# Antibody Fv variants against an antibiotic biosynthesis monooxygenase

The target is an antibiotic biosynthesis monooxygenase from Pseudomonadota. Its binding site consists mainly of helices and adjoining loops.

Target sequence: MEVLGEQGAEGRKAFYIQIEALPGKEEAVLQMLRDINACVEQEPATGPWFAVRFGPSSFAIFEAFPDLAGRQAHVEGGGGVIFRDIERMNAILAYPAQVHRADVLISKDYFSYAFN

Starting Fv: VH: QVQLVQSGAEVKKPGASVKVSCKASGYTFTDYMINWMRQAPGQGLEWMGWIIPKPDVTKYADKFQGRVTFTLDTSISTAYMELSRLRSDDTAVYYCARIDKNPFALDYWGQGTLVTVSS VL: DVVMTQSPLSLPVTLGQPASISCRSSQSLVGRKGVLVLHWYLQKPGQSPQLLIYKASNRFSGVPDRFSGSGSGTDFTLKISRVEAEDVGVYYCMQGLYSPYTFGQGTKLEIK

Backbone model:
């Protein structure tokens, strides 16, 4: 993966992650997203979390955290272990996942949006 | 009735390895992560790491990285912790515990396994 | 690492009297949705730890209502309104938000 953007100051934090599947590897990327989701379900600081699809091979993750420490806890979690598996990622991704660090500027229903 | 049953006490010499088992029952094993802790005699609790059964991902505390390995046998709902290159200060009771997804707490603990490392 | 500091470390209490245990974290334990990821455990003599209070203030199943928890951000309190003989043991606070997960030093509650 490639990590982009600034660490950020105080306040709510996010990742925007760009993911592009190799031709014929779209189902493998969907499985990777399910595996990451299973890890995220074990992370009390991560949320909301969305995996989205833009077309046959194009995906993204949008996720938020209450602060820098919560984002770091996510980096150290099981999803991070999956993204650092270079052999697996090279086998299914067209390029390294692009992980954009971000500040959350504005949100609606941030605290009322719940994972089940 | 959720239960975690650990293997029995072990006596080891410095430099040896130990493998502790933790057999789960009363719930769907692959739905919950297993955490490992230890408690040296007269001391507090120390977190060693966790394993997520599905998708079989591990995290080790930095202190144990390179010496500890967590594994699973999902066919018998059992988790294992192996600690190598044992030292006398590894003498402790070792615990497995399940983490509940909501409340993210260690809700059920094994009975503990005493590992004694002595010359 | 998040340092968890308990006070007092030794707590002799007269039977039937209230008890209070403090736990302070070196950084905020606020998770998503404002949830406080701080848990309390009781280790009775000769037993493994058992979950008592989760998410700062919620009693685990089977825990008597004389136990209560409260707190904000970095400062947390466990209270026993009326101590009984079965409450003897070592109480630990634990943060489950940041790796490595860490415990307080323990508070040994004894009947005096």
């Amino acid at each position: 993966m490639e990590v982009l953007g600034e660490q950020g100051a105080e306040g709510r934090k996010a990742f925007y992650i760009q993911i592009e599947a190799l031709p014929g590897k779209e189902e493998a990327v969907l499985q990777m997203l399910r595996d990451i989701n299973a890890c995220v379900e074990q992370e009390p600081a991560t949320g909301p979390w969305f995996a989205v699809r833009f077309g046959p091979s194009s995906f993204a993750i949008f996720e938020a955290f209450p602060d820098l420490a919560g984002r770091q806890a996510h980096v150290e979690g099981g999803g991070g272990v999956i993204f650092r598996d270079i052999e697996r990622m090279n086998a299914i991704l067209a390029y390294p996942a692009q992980v954009h660090r971000a500040d959350v500027l504005i949100s609606k229903d941030y605290f009322s949006y719940a994972f089940n | 009735q959720v239960q975690l049953v650990q293997s029995g006490a072990e006596v080891k010499k410095p430099g040896a390895s130990v493998k502790v088992s933790c057999k789960a029952s009363g719930y769907t094993f692959t739905d919950y992560m297993i955490n490992w802790m230890r408690q040296a005699p007269g001391q507090g609790l120390e977190w060693m790491g966790w394993i997520i059964p599905k998708p079989d991902v591990t995290k080790y505390a930095d202190k144990f990285q390179g010496r500890v390995t967590f594994t699973l046998d999902t066919s018998i709902s059992t988790a294992y912790m192996e600690l190598s290159r044992l030292r006398s200060d590894d003498t402790a009771v070792y615990y497995c515990a399940r983490i509940d997804k909501n409340p993210f707490a260690l809700d059920y603990w094994g009975q503990g396994t005493l590992v004694t490392v002595s010359s | 690492d998040v340092v968890m500091t308990q006070s007092p470390l030794s707590l002799p209490v007269t039977l039937g009297q209230p008890a209070s245990i403090s736990c302070r974290s070196s950084q905020s334990l606020v998770g998503r949705k404002g949830v406080l990821v701080l848990h309390w455990y009781l280790q009775k003599p000769g037993q493994s730890p058992q979950l008592l209070i989760y998410k700062a203030s919620n009693r685990f199943s089977g825990v008597p209502d004389r136990f209560s928890g409260s707190g904000s951000g970095t400062d947390f309190t466990l209270k026993i309104s009326r101590v009984e003989a079965e409450d003897v043991g070592v109480y630990y606070c634990m943060q489950g938000l940041y790796s490595p997960y860490t415990f307080g030093q323990g508070t040994k509650l004894e009947i005096k």

None of these binders has been made or assayed, so all structures and binding outcomes are computed. Binder residues carry the prefix HC (heavy chain) or LC (light chain), and unprefixed residues belong to the target. Numbering is sequential along each chain and follows no antibody scheme. Each step modifies the running best, initially the starting Fv.

## Step 1: HC Pro55Gln and HC Phe104Val

HC Pro55, in CDR-H2, rests on target Asp35 and Cys39, while HC Phe104, in CDR-H3, covers Gln42, Glu43 and Pro44. It would seem that replacing them with glutamine and valine leaves predicted affinity far lower.

The variant cannot be placed reliably on the target. Losing the rigid proline or the broad aromatic face could be responsible.

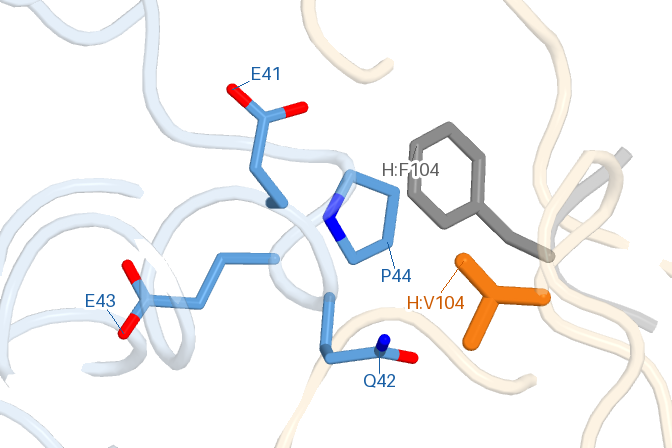
HC Phe104Val near target Gln42, Glu43 and Pro44, with the old side chain gray, the new one orange and target residues blue. Throughout, dashed lines are the polar contacts of just the one model drawn; the text follows the consensus of the predictions, so the two can differ.

## Step 2: HC Lys59Tyr and LC Gly96Tyr

HC Lys59, in CDR-H2, grazes Glu76, and LC Gly96, in CDR-L3, grazes Pro44. The variant with tyrosine at both positions is predicted to bind much worse.

No dependable binding geometry emerges. Either ring may be too bulky, since a light contact does not imply spare room.

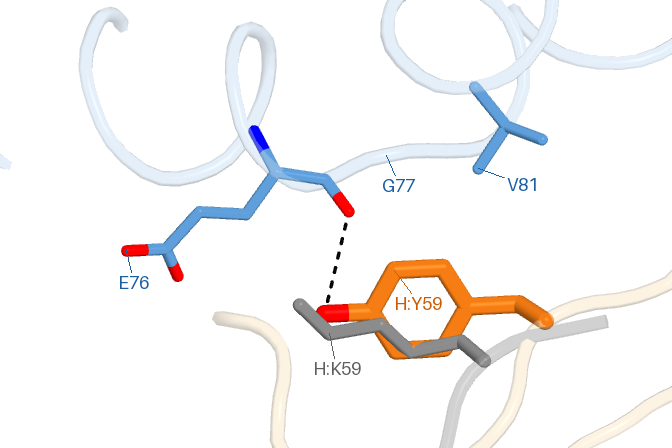
HC Lys59Tyr beside target Glu76, Gly77 and Val81.

## Step 3: HC Pro55His and LC Arg32Ile

HC Pro55 lies against Asp35 and Cys39, and LC Arg32, in CDR-L1, shares a main-chain hydrogen bond with Pro44. Modelled binding after these replacements deteriorates sharply.

The new contacts are uncertain. Loss of the proline, shared with step 1, is a plausible cause, though it is not isolated.

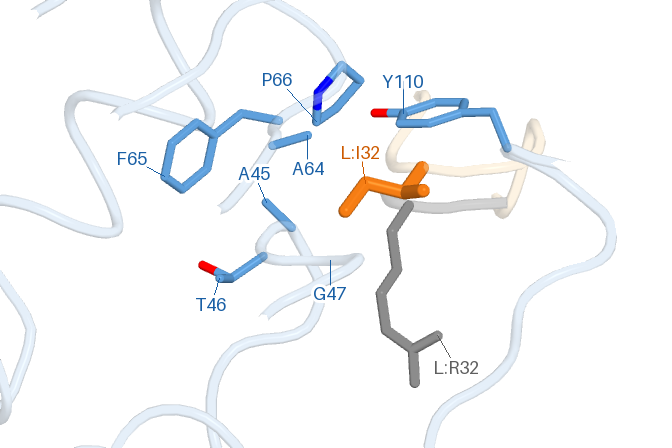
LC Arg32Ile, overlaid on the earlier design's pose, near target Ala45, Thr46, Gly47 and Pro66.

## Step 4: LC Gly31Glu and LC Tyr98Leu

LC Gly31, in CDR-L1, skims Pro44, Ala45 and Pro66. LC Tyr98, in CDR-L3, hydrogen-bonds to Asp67 and lies on Ala69 and Ala73. The two replacements spare predicted affinity but are not carried forward.

LC Leu98 keeps the alanine contacts without the hydrogen bond, and LC Glu31 meets Pro44. LC Arg32 and LC Lys33 gain contact with Gly47 and Phe115, respectively, while Pro44 loses its bond to LC Arg32 and its contact with LC Val37. These gains and losses may cancel.

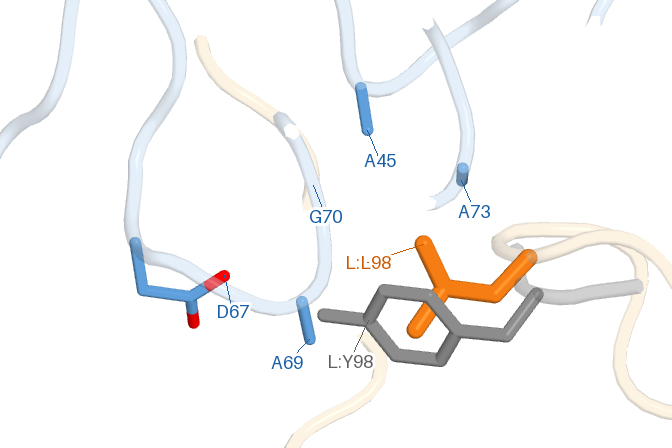
LC Tyr98Leu with target Asp67, Ala69 and Ala73.

## Step 5: HC Phe104Tyr and LC Lys33Tyr

HC Phe104 covers Gln42 through Pro44, and LC Lys33, in CDR-L1, only brushes Phe111 and Tyr113. The binder with both tyrosines matches the running best in predicted affinity and is set aside.

HC Tyr104 preserves the ring contacts and adds a hydrogen bond to the Glu41 backbone. LC Tyr33 lies against Gly47, Pro48 and Tyr110, and LC Arg32 also reaches Gly47. The added contacts bring no evident benefit.

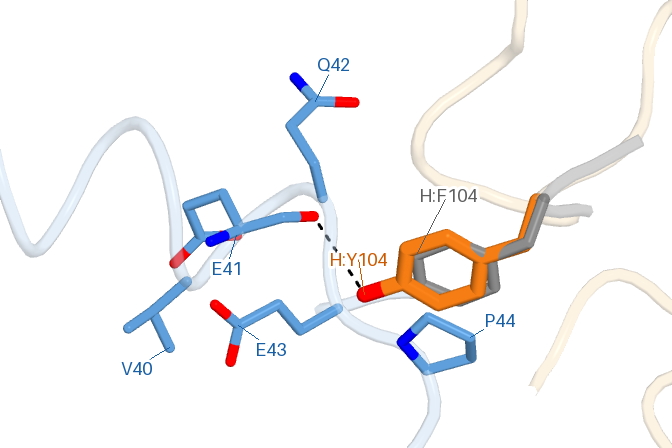
HC Phe104Tyr alongside target Val40 through Pro44.

## Step 6: LC Arg32Ser and LC Ser99Gly

LC Arg32 bonds to Pro44 through its backbone, and LC Ser99, in CDR-L3, scarcely reaches Glu76. These replacements appear to leave computed affinity about where it was, and neither is kept.

LC Ser32 retains the main-chain bond, adds hydrogen bonding to the Pro44 and Thr46 backbones, and sits against Ala45 through Gly47. The long arginine side chain therefore seems dispensable.

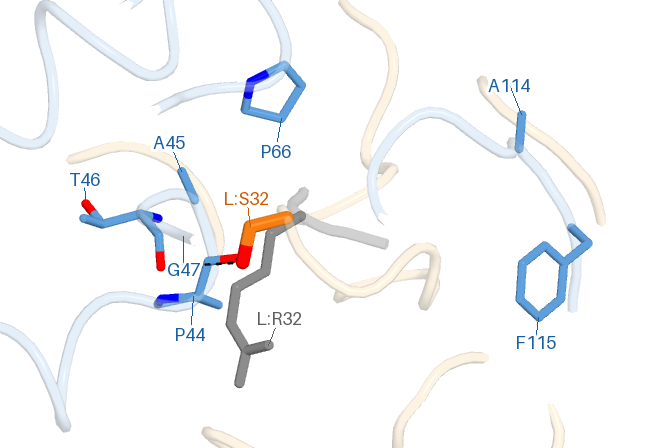
LC Arg32Ser beside target Pro44 through Gly47.

## Step 7: HC Lys101Asn and LC Lys33Leu

HC Lys101, in CDR-H3, leans on Gln42, while LC Lys33 lightly contacts Phe111 and Tyr113. The prediction for this variant is weaker binding, so the starting Fv remains the running best.

Its placement is unresolved. Both replacements remove positive charge, which may matter at a site bordered by acidic residues.

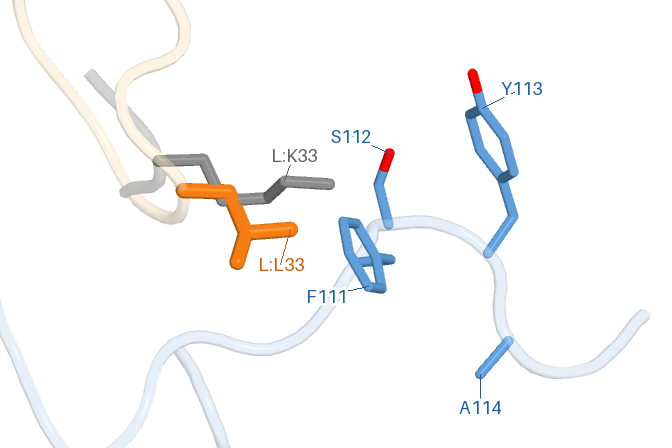
LC Lys33Leu near target Phe111 through Ala114.

## Step 8: LC Tyr98Arg

LC Tyr98 bonds to Asp67 and rests on Ala69 and Ala73. Predicted binding improves after its replacement with arginine, and this variant becomes the running best.

LC Arg98 runs along Ala69, Gln72 and Ala73 and forms a salt bridge with Glu76. Charge pairing on this helix probably outweighs the loss of the Asp67 bond and of the contact between LC Leu97 and Pro44.

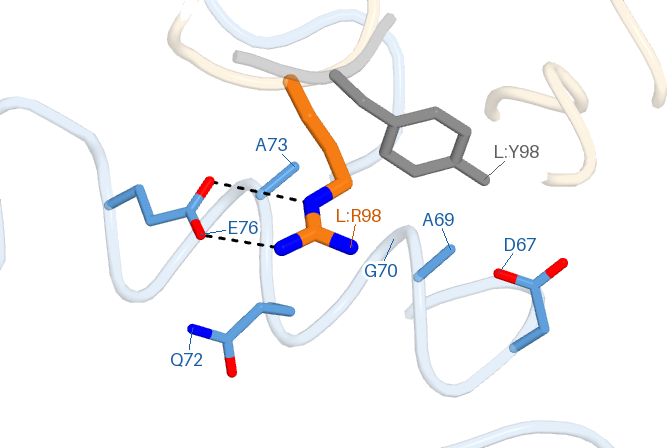
LC Tyr98Arg with target Asp67, Ala69, Gln72, Ala73 and Glu76.

## Step 9: HC Phe104Lys and LC Gly31Val

HC Phe104 spans Gln42 through Pro44, and LC Gly31 sits at the edge of Pro44, Ala45 and Pro66. The replacements severely compromise predicted affinity.

No trustworthy complex results. Together with step 1, this suggests that HC position 104 needs a ring, although a branched valine could also distort CDR-L1.

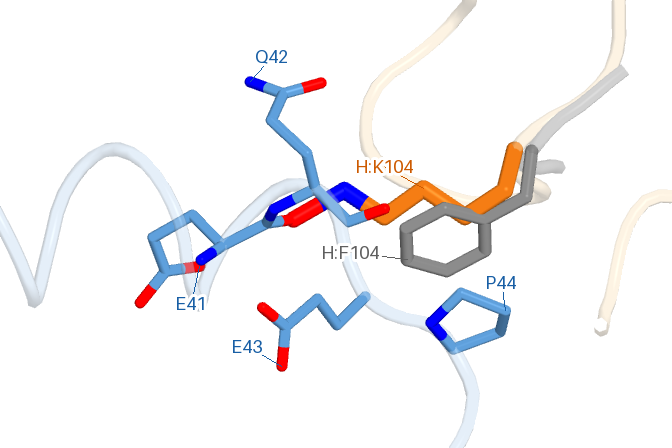
HC Phe104Lys near target Glu41 through Pro44.

## Step 10: LC Arg32Ser and LC Arg98Gln

In the running best, LC Arg32 bonds to Pro44 and lies along Ala45 through Gly47. LC Arg98 contacts Ala69, Gln72 and Ala73 and pairs with Glu76. The binder with both replacements is computed to match the running best and is not retained.

LC Ser32 keeps the main-chain bond, bonds further to the Pro44 backbone and touches Ala45 and Gly47. LC Gln98 contacts only Ala73, and HC Lys59 is no longer close to the similarly charged Arg84. The extra bonding or reduced repulsion may offset the lost salt bridge.

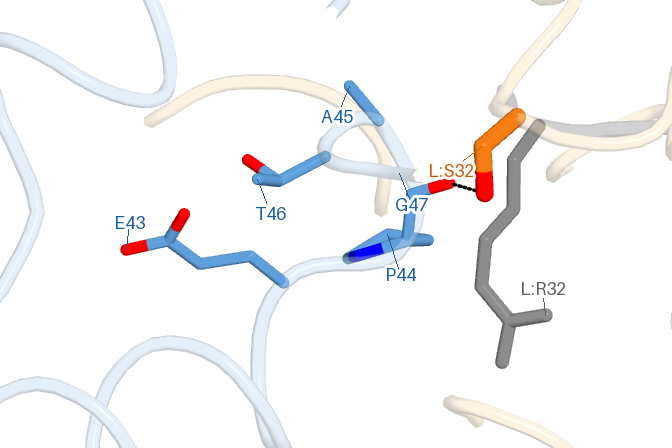
LC Arg32Ser alongside target Glu43 through Gly47.

## Step 11: HC Met33Ser and LC Gly34Gln

HC Met33, in CDR-H1, presses against Gln42, whereas LC Gly34, in CDR-L1, has no consistent target contact. The pair of replacements would seem to leave modelled affinity much lower.

The variant has no well-defined bound position. Serine may be too short to support Gln42, or CDR-L1 may need glycine's backbone freedom.

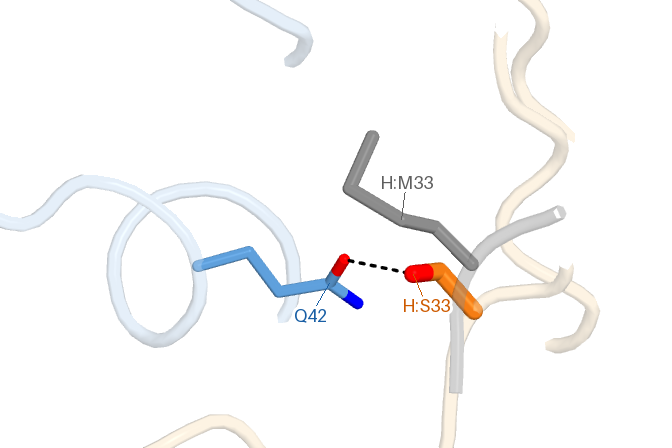
HC Met33Ser beside target Gln42.

## Step 12: LC Gly31Ser

LC Gly31 makes glancing contact with Pro44, Ala45 and Pro66. The serine variant is expected to bind the target worse.

LC Ser31 and LC Leu97 now meet Pro44, LC Arg98 pairs with Asp67, and HC Lys59 no longer approaches Arg84. However, HC Trp50 loses Gly77 and HC Phe104 loses Glu43. The added side chain may shift the Fv at the heavy chain's expense. Glutamate is tolerated here alongside LC Leu98 in step 4, so any preference for glycine seems to depend on context.

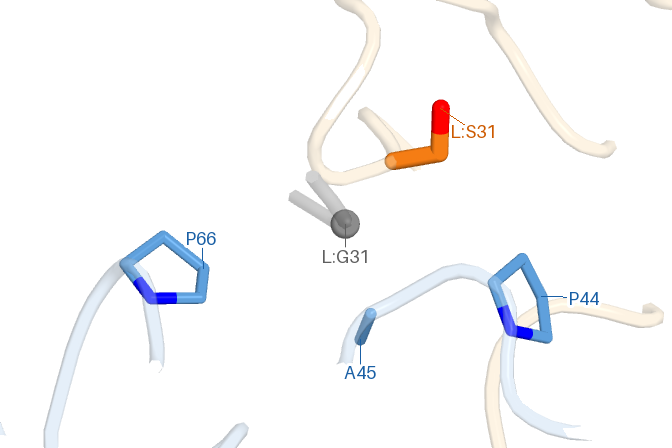
LC Gly31Ser with target Pro44, Ala45 and Pro66.

## Step 13: HC Phe104Tyr and LC Lys33Phe

HC Phe104 covers Gln42 through Pro44, and LC Lys33 skims Phe111 through Tyr113. Computed binding deteriorates after these replacements.

HC Tyr104 keeps the ring contacts but lacks the Glu41 bond of step 5. LC Phe33 meets Phe115, and LC Arg32 settles against Pro44. Glu76 loses its salt bridge with LC Arg98 and its backbone bond with HC Lys59. Those losses may explain the decline, even though HC Lys59 also moves clear of Arg84.

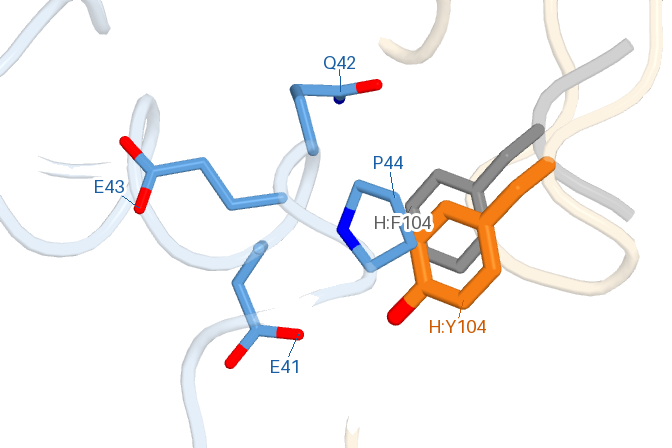
HC Phe104Tyr near target Glu41 through Pro44.

## Step 14: HC Ile52Phe and LC Arg32Val

HC Ile52, in CDR-H2, contacts Cys39 and Gln42, while LC Arg32 bonds to Pro44 and lines Ala45 through Gly47. The replacements boost predicted affinity, and both join LC Arg98 in the running best.

HC Phe52 extends its coverage to Ala38, LC Val32 preserves the arginine's contacts, and HC Trp50 loses Gly77. A broader nonpolar face on the helix may help, as may a compact side chain against the loop, but their contributions cannot be separated.

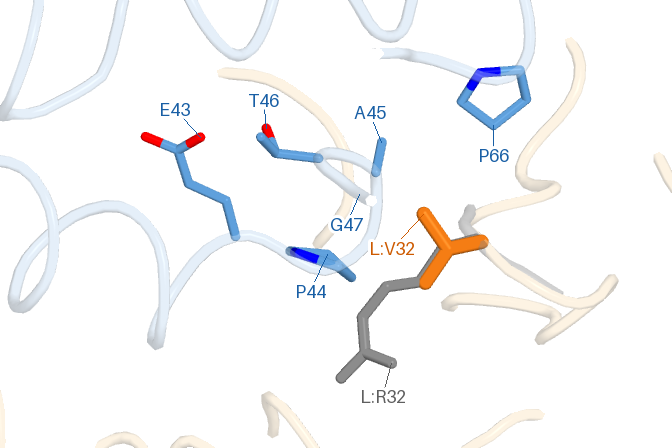
LC Arg32Val beside target Pro44 through Gly47 and Pro66.

## Step 15: HC Val57Thr

HC Val57, in CDR-H2, nestles against Gly78, Val81 and Ile82. The binder with threonine here is predicted to underperform the running best by a wide margin.

HC Thr57 retains only the Val81 contact. Threonine resembles valine in shape but exchanges a methyl for a hydroxyl, so the likely penalty is placing a polar group on a hydrophobic patch.

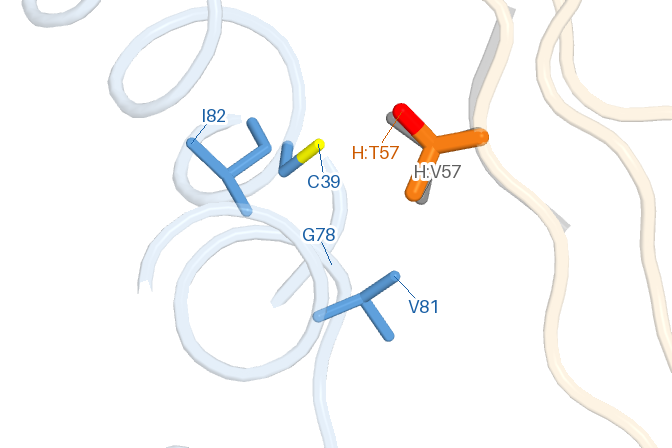
HC Val57Thr with target Cys39, Gly78, Val81 and Ile82.

## Step 16: HC Pro55Lys and LC Arg98Tyr

HC Pro55 rests on Asp35 and Cys39, and LC Arg98 contacts Gln72 and Ala73 while pairing with Glu76. These replacements appear to leave predicted affinity far lower.

The bound arrangement is too uncertain to interpret. Because the starting Fv accommodates LC Tyr98, suspicion again falls on removing the proline, although reversing step 8 probably contributes.

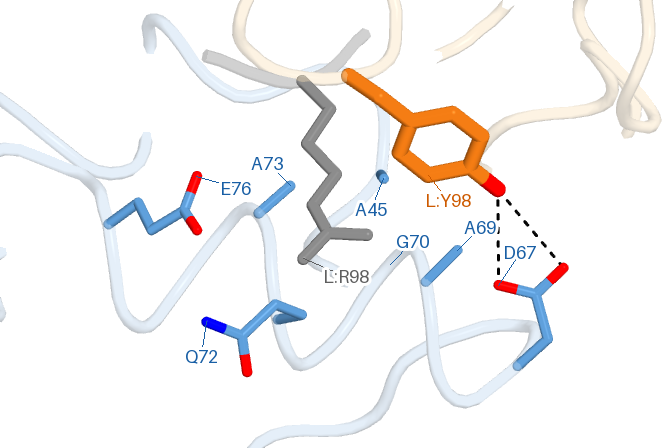
LC Arg98Tyr near target Asp67, Ala69, Gln72, Ala73 and Glu76.

## Step 17: HC Ile99Tyr and LC Arg98Ala

HC Ile99, in CDR-H3, only just reaches Gln42. LC Arg98 lies on Gln72 and Ala73 and forms the Glu76 salt bridge. The variant is predicted to bind far better and becomes the running best.

HC Tyr99 fits against Gln42 and hydrogen-bonds to its backbone. LC Ala98 merely grazes Ala73, but HC Lys59 takes over the salt bridge with Glu76. The gain may come from the tyrosine, the rearranged charge pair or both.

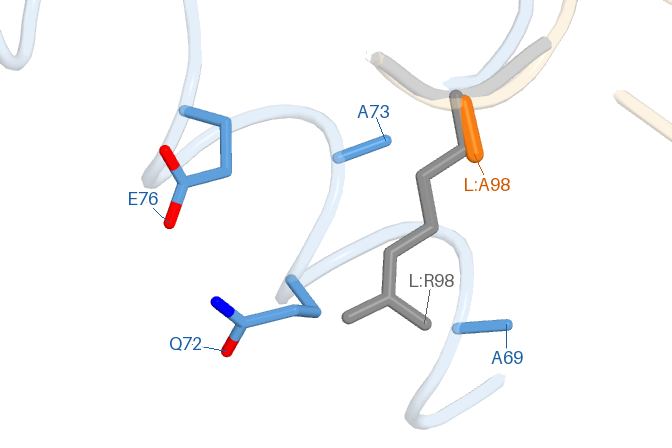
LC Arg98Ala with target Ala69, Gln72, Ala73 and Glu76.

## Final design and target preferences

The step 17 variant ranks highest, with predicted binding far better than that of the starting Fv. It differs from the start by HC Ile52Phe, HC Ile99Tyr, LC Arg32Val and LC Tyr98Ala, and its interface is modelled with confidence.

Final Fv: VH: QVQLVQSGAEVKKPGASVKVSCKASGYTFTDYMINWMRQAPGQGLEWMGWIFPKPDVTKYADKFQGRVTFTLDTSISTAYMELSRLRSDDTAVYYCARYDKNPFALDYWGQGTLVTVSS VL: DVVMTQSPLSLPVTLGQPASISCRSSQSLVGVKGVLVLHWYLQKPGQSPQLLIYKASNRFSGVPDRFSGSGSGTDFTLKISRVEAEDVGVYYCMQGLASPYTFGQGTKLEIK

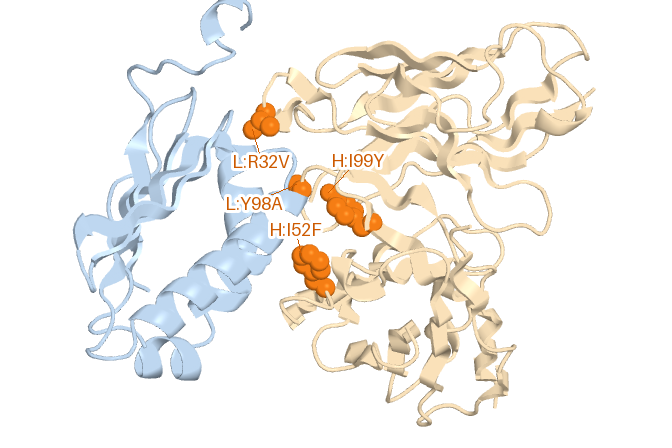
The final complex, with the target pale blue, the binder pale orange and side chains that differ from the start as orange spheres.

The predictions favor a binder that encloses target Gln42 and the following loop with large side chains. HC Met33, HC Phe52, HC Tyr99, HC Lys101 and HC Phe104 all meet Gln42, with the tyrosine bonding to its backbone and the lysine pairing with Glu41. On the helices, they favor nonpolar residues: HC Phe52 and HC Pro55 against Ala38 and Cys39, and HC Val57 against Gly78, Val81 and Ile82. Glu76 appears to suit a positive partner, which either chain can supply.

The light chain holds Pro44 through the backbone of LC position 32, where arginine, serine and valine are all accommodated. LC Val37 and LC Leu97 add nonpolar contact with Pro44 and Ala45, respectively. LC position 98 accepts varied side chains, depending on the accompanying replacements.

The clearest replacements to avoid are polar threonine at HC position 57 and serine at LC position 31, each of which lowers predicted affinity alone. On the less direct evidence of paired replacements, the predictions also disfavor removing HC Pro55, losing the ring at HC position 104, shortening HC Met33 or HC Lys101, and placing tyrosines at HC position 59 and LC position 96 together.